Side-chain replacements in a nanobody directed at a Catonella acetyltransferase

The target is a GNAT-family acetyltransferase from Catonella, possibly a single domain of it.

Target sequence: MRIETKRFIIRKMKESDAEALFAMFSDAETMRFIEPVFTFEKTKKFIKEAGLCEEPLVWALEEKKTGRVIGQIIFHKYDDKRYEIGWIINKAYWHLGIADEVTKALIDFANENNINGLIIECAGAQEITKHIAKKNGFNMISEGGLSIFEKFCN

Starting nanobody, numbered sequentially along the chain: QVQLQESGGGLVQAGGSLRLSCAASGSSISGYNLGWYRQAPGKQRELVAAIDTGGSTTYANSVKGRFTISRDNAANTVYLQMNSLKPEDTAVYYCNVNKRVALVIIPEYWGQGTQVTVSS

Predicted structure:
């Protein structure tokens, strides 16, 4: 999968992405609502298992201007008809409309590829993620510690 | 590797109750998120309830207030108490064990499923 946005490229991960992804996954503020911070070895293992496998679950978000990896994109089959999407963005790049830009590009990709629906899952306390999901036409379908959002496509 | 075995399904009248159990073997469930999913004929498998390692619960809107998920790590078992059952709750119910790493599920294990049929 390769998706271009105005500022970014969503592409298959490479082993050389480990340093940039580690900078994100080792940051406590970035990982606050996700899980405990990663070691570099855990980051490399995760890239191999989830990003470099035959059917990747996660993808690199590369800035066109610099060639830097500044995020991880979640995009994988959720069930027979729906795909899960999400993102983790390097905190130096927060508040620049990046999550919204990526979300719109993934919705367009889903429509162009006959994907029937999209799922966003986040911790119930992640208000920014919930705002982006609602802004882009997702409806919340769960209550409790995990907020699950669904958008029908096509 | 985790192996899962559901029990407690069956036929019940509308308004009735059932308690599903899912016994795990092979590894302890204490480090895993646990869930119950269901699939009715011709429909997508859907989340019913989930409980994380810290005990925080999540419910589908369609079952909130009627169903309760719980875990007993010492017994290596997850439960689903289903009250006020409706015909639309008729489905095969699956137990799920998973671990999230950077917002994705790795690894994931499923049971074989147990039929729940709610007659009107």
């Amino acid at each position: 999968m390769r998706i271009e946005t105005k500022r970014f490229i969503i592409r298959k991960m490479k082993e050389s992405d480990a340093e940039a992804l580690f900078a994100m996954f080792s940051d406590a503020e970035t990982m606050r609502f996700i899980e405990p911070v990663f070691t570099f070895e855990k980051t490399k293992k995760f890239i191999k298992e989830a990003g470099l496998c035959e059917e990747p679950l996660v993808w690199a978000l590369e800035e066109k201007k610099t060639g830097r990896v500044i995020g991880q994109i979640i995009f994988h089959k959720y069930d027979d008809k729906r795909y899960e999407i999400g993102w983790i963005i390097n905190k130096a790049y927060w508040h620049l409309g990046i999550a919204d830009e990526v979300t719109k590009a993934l919705i367009d990709f889903a429509n162009e590829n006959n994907i029937n629906g999209l799922i966003i899952e986040c911790a119930g306390a992640q208000e920014i993620t919930k705002h982006i999901a609602k802004k882009n036409g997702f409806n919340m379908i769960s209550e409790g510690g995990l907020s699950i959002f669904e958008k029908f496509c096509n | 590797q985790v192996q899962l075995q559901e029990s407690g399904g069956g036929l019940v009248q509308a308004g009735g109750s059932l308690r599903l159990s899912c016994a795990a073997s092979g590894s302890s469930i204490s480090g895993y998120n646990l869930g119950w999913y269901r699939q009715a004929p011709g429909k997508q498998r859907e989340l019913v309830a989930a409980i994380d390692t810290g005990g925080s619960t999540t419910y589908a809107n369609s079952v909130k207030g009627r169903f309760t998920i719980s875990r007993d790590n010492a017994a290596n078992t997850v439960y689903l108490q289903m009250n006020s059952l409706k015909p639309e709750d008729t489905a095969v119910y699956y137990c799920n064990v998973n671990k999230r790493v950077a917002l994705v599920i790795i690894p994931e294990y499923w049971g074989q499923g147990t039929q729940v049929t709610v007659s009107s």

All structures and effects on binding described here are computed predictions, not measurements.

The Arg100His mutant, altered in CDR3, is predicted to bind far worse than the starting sequence. Arg100 forms a salt bridge with target Glu121, whereas the mutant cannot be placed reliably on the target. Histidine is shorter and mostly uncharged at neutral pH, so it probably cannot maintain this pairing. The starting design remains the parent sequence.

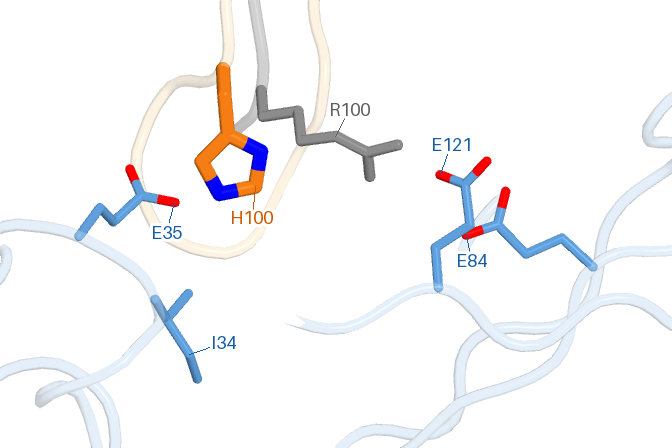
Arg100His, overlaid on the parent pose near target Glu84 and Glu121, with the old side chain gray, the new one orange and target residues blue. Only one of the repeated predictions is pictured each time, with dashes for its possible hydrogen bonds; the discussion ignores those that don't recur across predictions.

Ala102Pro, also in CDR3, is predicted to be strongly deleterious and is discarded. Ala102 nestles against target Phe25, Phe38 and Phe46, and its backbone hydrogen-bonds to target Glu35 and Gln72. With proline, no dependable complex emerges. Proline lacks an amide hydrogen and restricts the backbone, either of which could disrupt this arrangement.

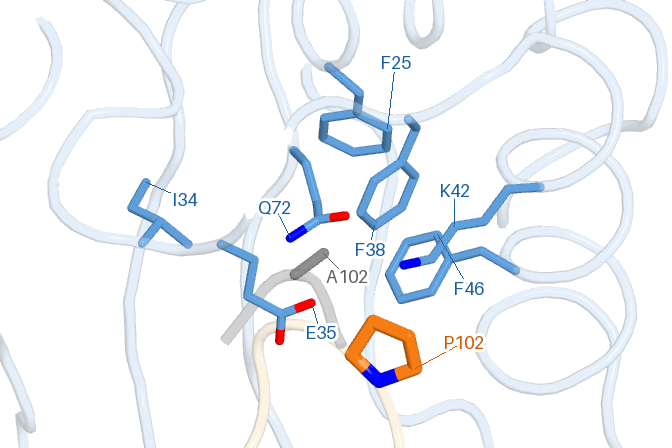
Ala102Pro among target Phe25, Glu35, Phe38, Phe46 and Gln72.

The CDR2 mutant Thr58Ser ranks far lower and is also dropped. Thr58 rests against target Leu146 and hydrogen-bonds to its backbone; the mutant's binding mode is uncertain. Serine retains the hydroxyl, which suggests that the threonine methyl group matters, by filling space or orienting the side chain.

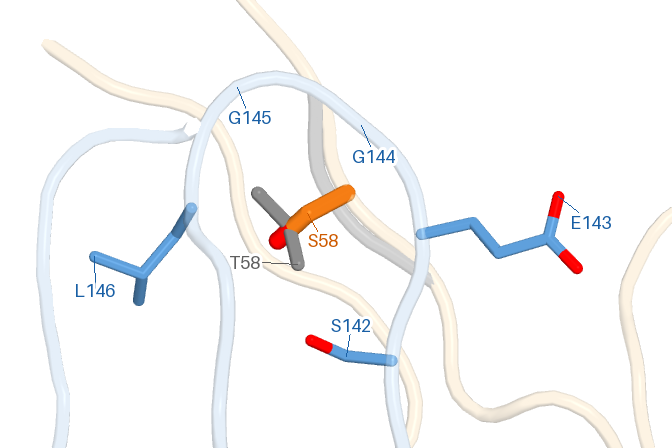
Thr58Ser, overlaid on the parent pose beside target Ser142 to Leu146.

With Tyr59Phe in CDR2, the modelled interaction gets stronger. Both residues make the same main-chain hydrogen bond with target Glu143, so the local contacts do not explain the benefit of removing the hydroxyl. Farther away, nanobody Val104 gains a contact with target Val58, perhaps through a small shift in pose. This mutant becomes the parent sequence.

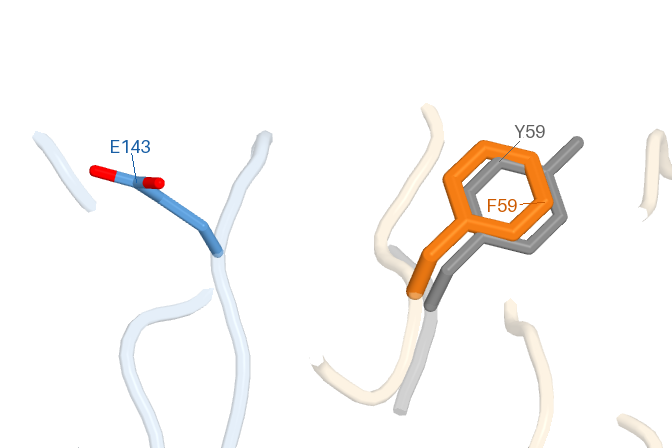
Tyr59Phe next to target Glu143.

The double mutant Thr57Asn/Arg100Lys is predicted to bind worse and is not retained. In CDR2, Asn57 preserves the backbone hydrogen bond of Thr57 with target Gly145. In the current parent, Arg100 bridges to both Glu84 and Glu121 of the target, while Lys100 reaches only Glu121. The broad guanidinium group may serve two carboxylates better than a single amine does, although the two replacements are not separated here.

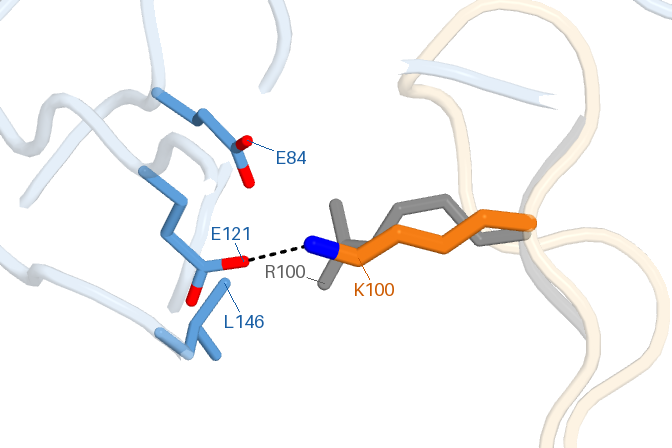
Arg100Lys with target Glu84, Glu121 and Leu146.

Val101Ile/Ile105Arg, a pair of CDR3 replacements, is predicted to be beneficial. Ile101 touches target Phe38 and Phe46, as valine does. Ile105 only grazes target Leu57, but Arg105 forms a salt bridge with target Glu121, bringing a second positive charge to this acidic site. Nanobody Val104 loses its contact with target Val58. The new salt bridge is a plausible source of the gain, though this mutant alone cannot apportion credit. Both replacements enter the parent sequence.

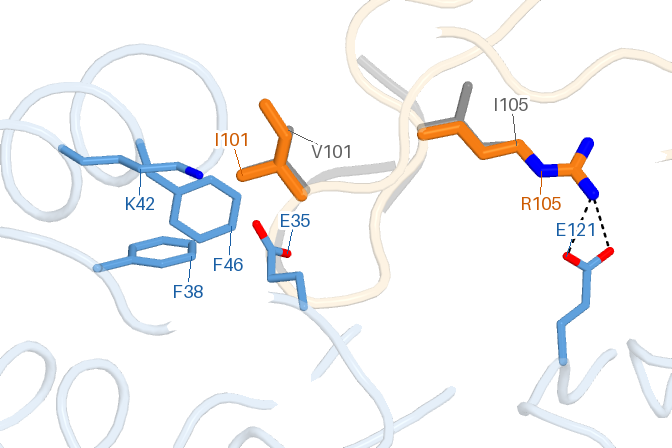
Val101Ile/Ile105Arg with target Phe38, Phe46 and Glu121.

Ile101Arg is predicted to be neutral, and isoleucine stays. Arginine keeps the contact with target Phe46 but gives up that with Phe38. It gains a salt bridge with target Glu49 while approaching the like charge of target Lys45. These gains and losses appear to cancel.

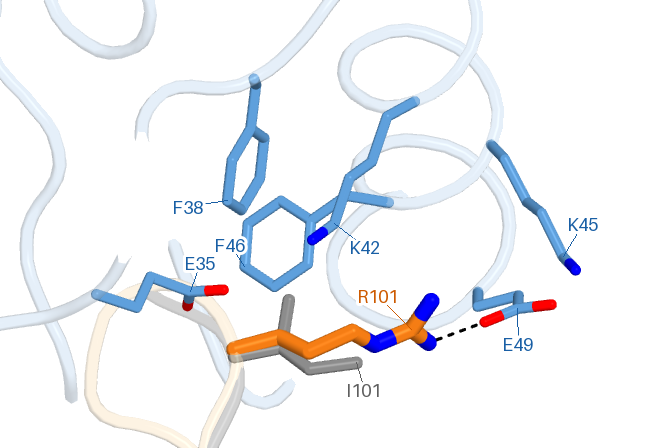
Ile101Arg among target Phe38, Lys45, Phe46 and Glu49.

The CDR2 mutant Thr57Asn/Phe59Lys ranks about level with the parent sequence and is not adopted. Positions 57 and 59 retain their main-chain hydrogen bonds to target Gly145 and Glu143, respectively. Such bonds need no particular side chain, which may explain the tolerance. Lys59 forms no salt bridge with target Glu143 despite its charge.

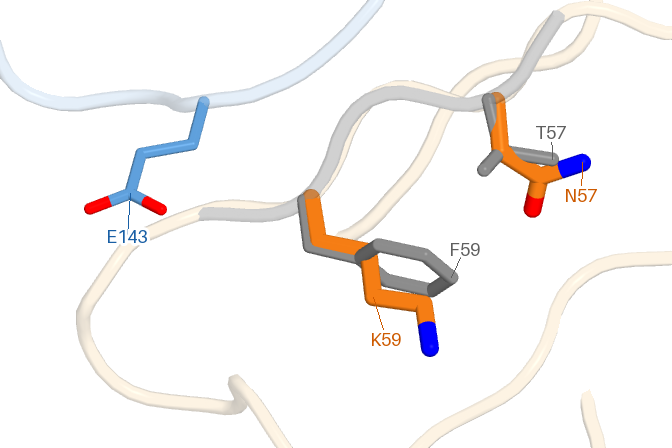
Thr57Asn/Phe59Lys near target Glu143.

Asn33Asp, in CDR1, is predicted to bind better. Neither asparagine nor aspartate makes a persistent contact with the target, although nanobody Thr58 gains contacts with target Ser142 and Glu143. The effect is presumably indirect, perhaps through loop conformation, and the contacts do not establish its cause. Asp33 is carried into the parent sequence.

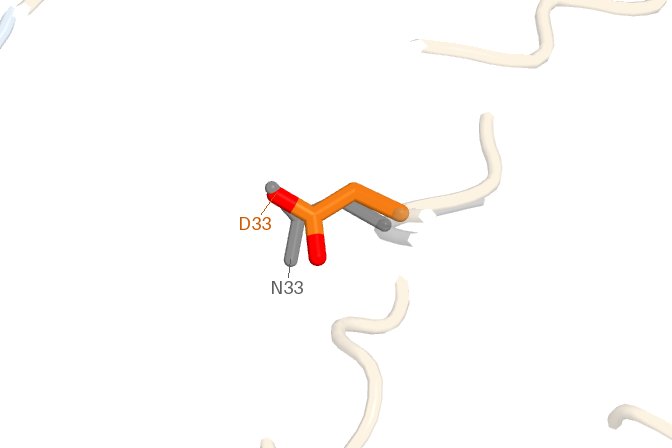
Asn33Asp, with no target residue close enough to be drawn.

For Thr57Tyr/Thr58Ser, the modelled interaction gets weaker, leaving the parent sequence unchanged. Tyr57 keeps the backbone bond to target Gly145. Ser58, like threonine, hydrogen-bonds to the main chain of target Gly145 and Leu146 and touches Leu146, but it loses the contacts with Ser142 and Glu143. Nanobody framework residue Asn61 also loses its hydrogen bond to the backbone of target Met140 and its packing against Ile141. The result agrees with the earlier Thr58Ser mutant, though a contribution from Tyr57 cannot be excluded.

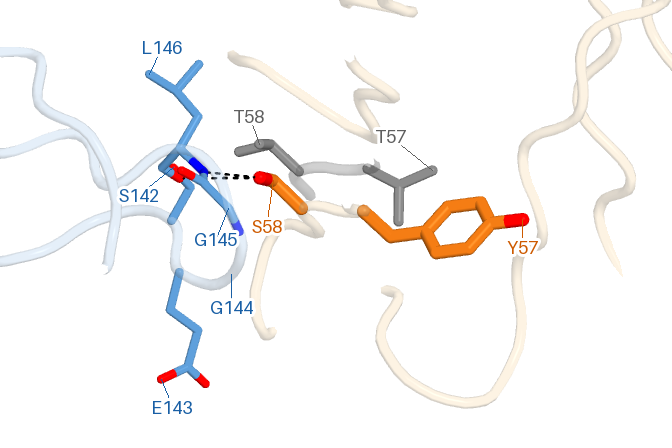
Thr57Tyr/Thr58Ser alongside target Ser142 to Leu146.

Ala102Ile is predicted to bind far worse and is set aside. Isoleucine still touches target Phe25, Phe38 and Phe46 and additionally reaches Ile88. However, of the backbone hydrogen bonds to target Glu35 and Gln72, only the first survives, and nanobody Thr58 loses contact with target Ser142. The branched side chain probably displaces the loop from a snug site, at a cost that extra hydrophobic contact does not repay.

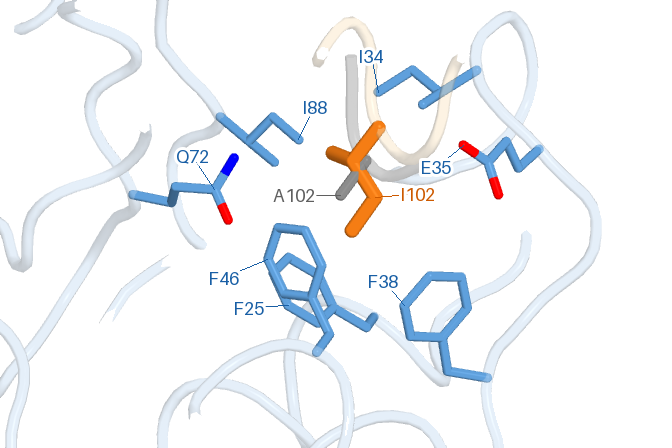
Ala102Ile among target Phe25, Glu35, Phe38, Phe46, Gln72 and Ile88.

The CDR3 mutant Leu103Asp ranks lower, so leucine is kept. Leu103 lies against target Ile34, Ile74 and Ile88, whereas aspartate reaches only the first two. Nanobody Val104 also loses contact with target Phe46, and framework Gln44 moves from target Arg82 to Lys81. A short, charged side chain is likely a poor match for this aliphatic surface, which offers little compensation for stripping water from a carboxylate.

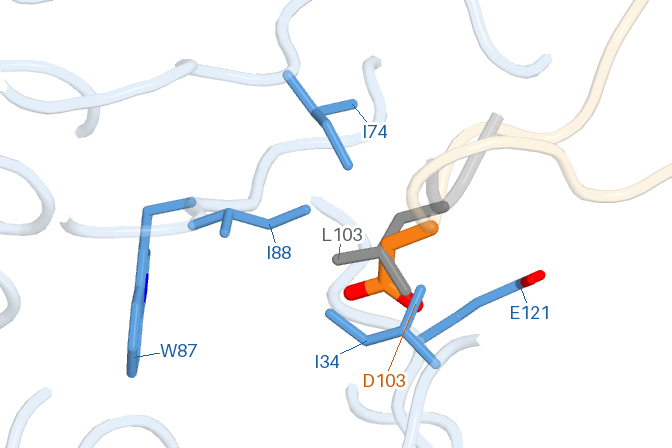
Leu103Asp with target Ile34, Ile74 and Ile88.

Ile101Ser/Arg105Gly is predicted to be strongly deleterious and is not carried forward. In the parent sequence, Ile101 contacts target Phe38 and Phe46, and Arg105 pairs with target Glu121. The mutant has no well-defined position on the target. It removes hydrophobic bulk and a positive charge together, and glycine may also loosen CDR3, so the loss cannot be assigned to either replacement.

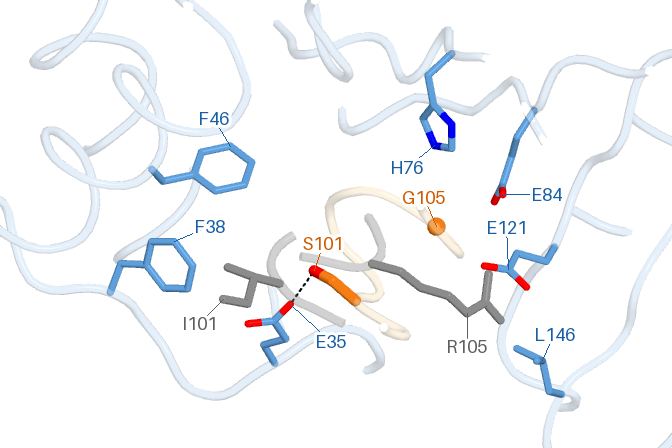
Ile101Ser/Arg105Gly with target Phe38, Phe46, Glu84 and Glu121.

With Arg105Ser alone, the modelled interaction gets much weaker, and arginine is retained. The salt bridge with target Glu121 disappears, and serine makes no lasting contact in its place. Nanobody Thr58 also loses contact with target Ser142. This single replacement shows the weight of Arg105 in the parent sequence and supports the inference that it contributes to the gain from Val101Ile/Ile105Arg.

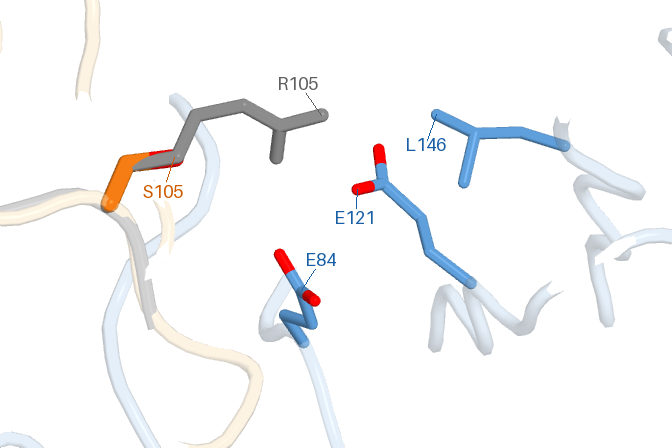
Arg105Ser near target Glu84, Glu121 and Leu146.

Phe59Tyr, which restores the starting residue, is predicted to bind worse. The main-chain hydrogen bond with target Glu143 is again the same for both side chains. The preference for phenylalanine over tyrosine thus holds in a second background, still without an explanation from the contacts. Phe59 remains in the parent sequence.

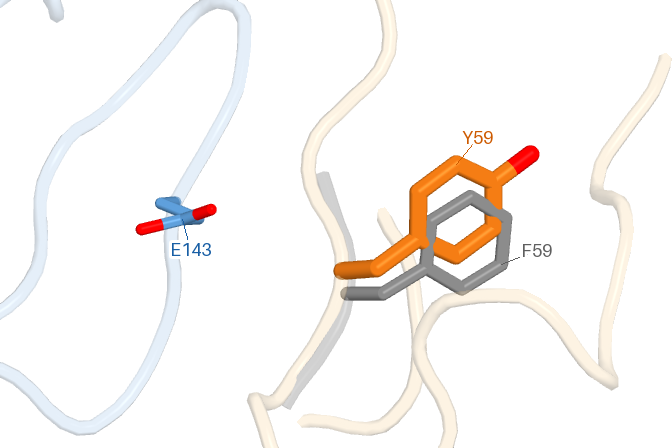
Phe59Tyr next to target Glu143.

Arg105Phe ranks far lower and is discarded. Phenylalanine cannot reproduce the salt bridge between arginine and target Glu121, and the mutant's placement on the target is unreliable. Together with the serine mutant, this suggests that position 105 depends on positive charge and reach, for which bulk is no substitute.

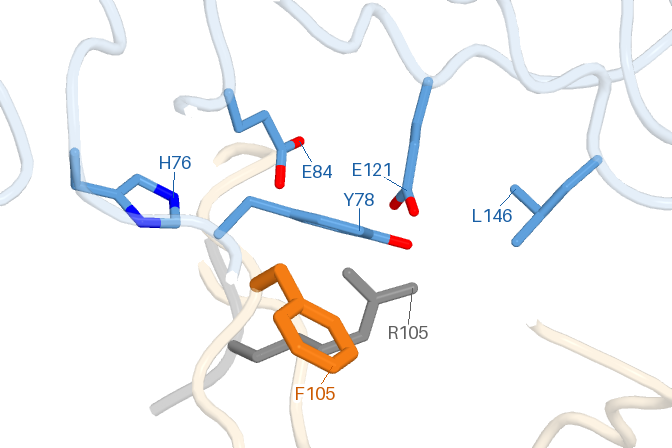
Arg105Phe among target His76, Tyr78, Glu84, Glu121 and Leu146.

The best design overall is Asn33Asp/Tyr59Phe/Val101Ile/Ile105Arg. It is predicted to bind far better than the starting nanobody, and its interface is modelled with confidence.

Final sequence: QVQLQESGGGLVQAGGSLRLSCAASGSSISGYDLGWYRQAPGKQRELVAAIDTGGSTTFANSVKGRFTISRDNAANTVYLQMNSLKPEDTAVYYCNVNKRIALVRIPEYWGQGTQVTVSS

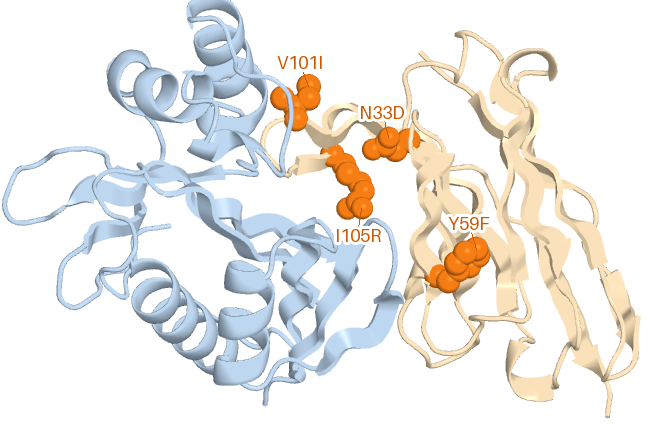
The final complex, with the target pale blue, the nanobody pale orange and side chains that differ from the start as orange spheres.

For this target, the predictions favor a CDR3 with a hydrophobic center flanked by arginines. Nanobody Arg100 and Arg105 both pair with target Glu121, and every mutant that replaces either ranks lower. Position 102 favors a small residue such as alanine, which fits against target Phe25, Phe38 and Phe46 while its backbone bonds to Glu35 and Gln72. Position 103 favors an aliphatic residue such as leucine against target Ile34, Ile74 and Ile88. Position 101 is more permissive, accepting isoleucine or arginine. Nanobody Val104 and Ile106 extend the nonpolar contact around target Leu57, but neither is varied here.

A second contact area joins CDR2 and the adjacent framework to the target segment from Met140 to Leu146, largely through backbone hydrogen bonds. Here the predictions favor threonine at nanobody position 58, which supplies both a hydroxyl and packing, while positions 57 and 59 bond through their main chain. Untested framework residues add support, including Asn61 at target Met140 and Ile141, Lys64 at Glu143, and Gln44 and Arg45 around Arg82. Nanobody Asp33 is preferred over asparagine, and Phe59 over tyrosine, for reasons the contacts leave open. The replacements to avoid, according to the predictions, are those that remove either arginine, put proline or a bulky branched residue at 102, place an acid at 103, or trim Thr58 to serine.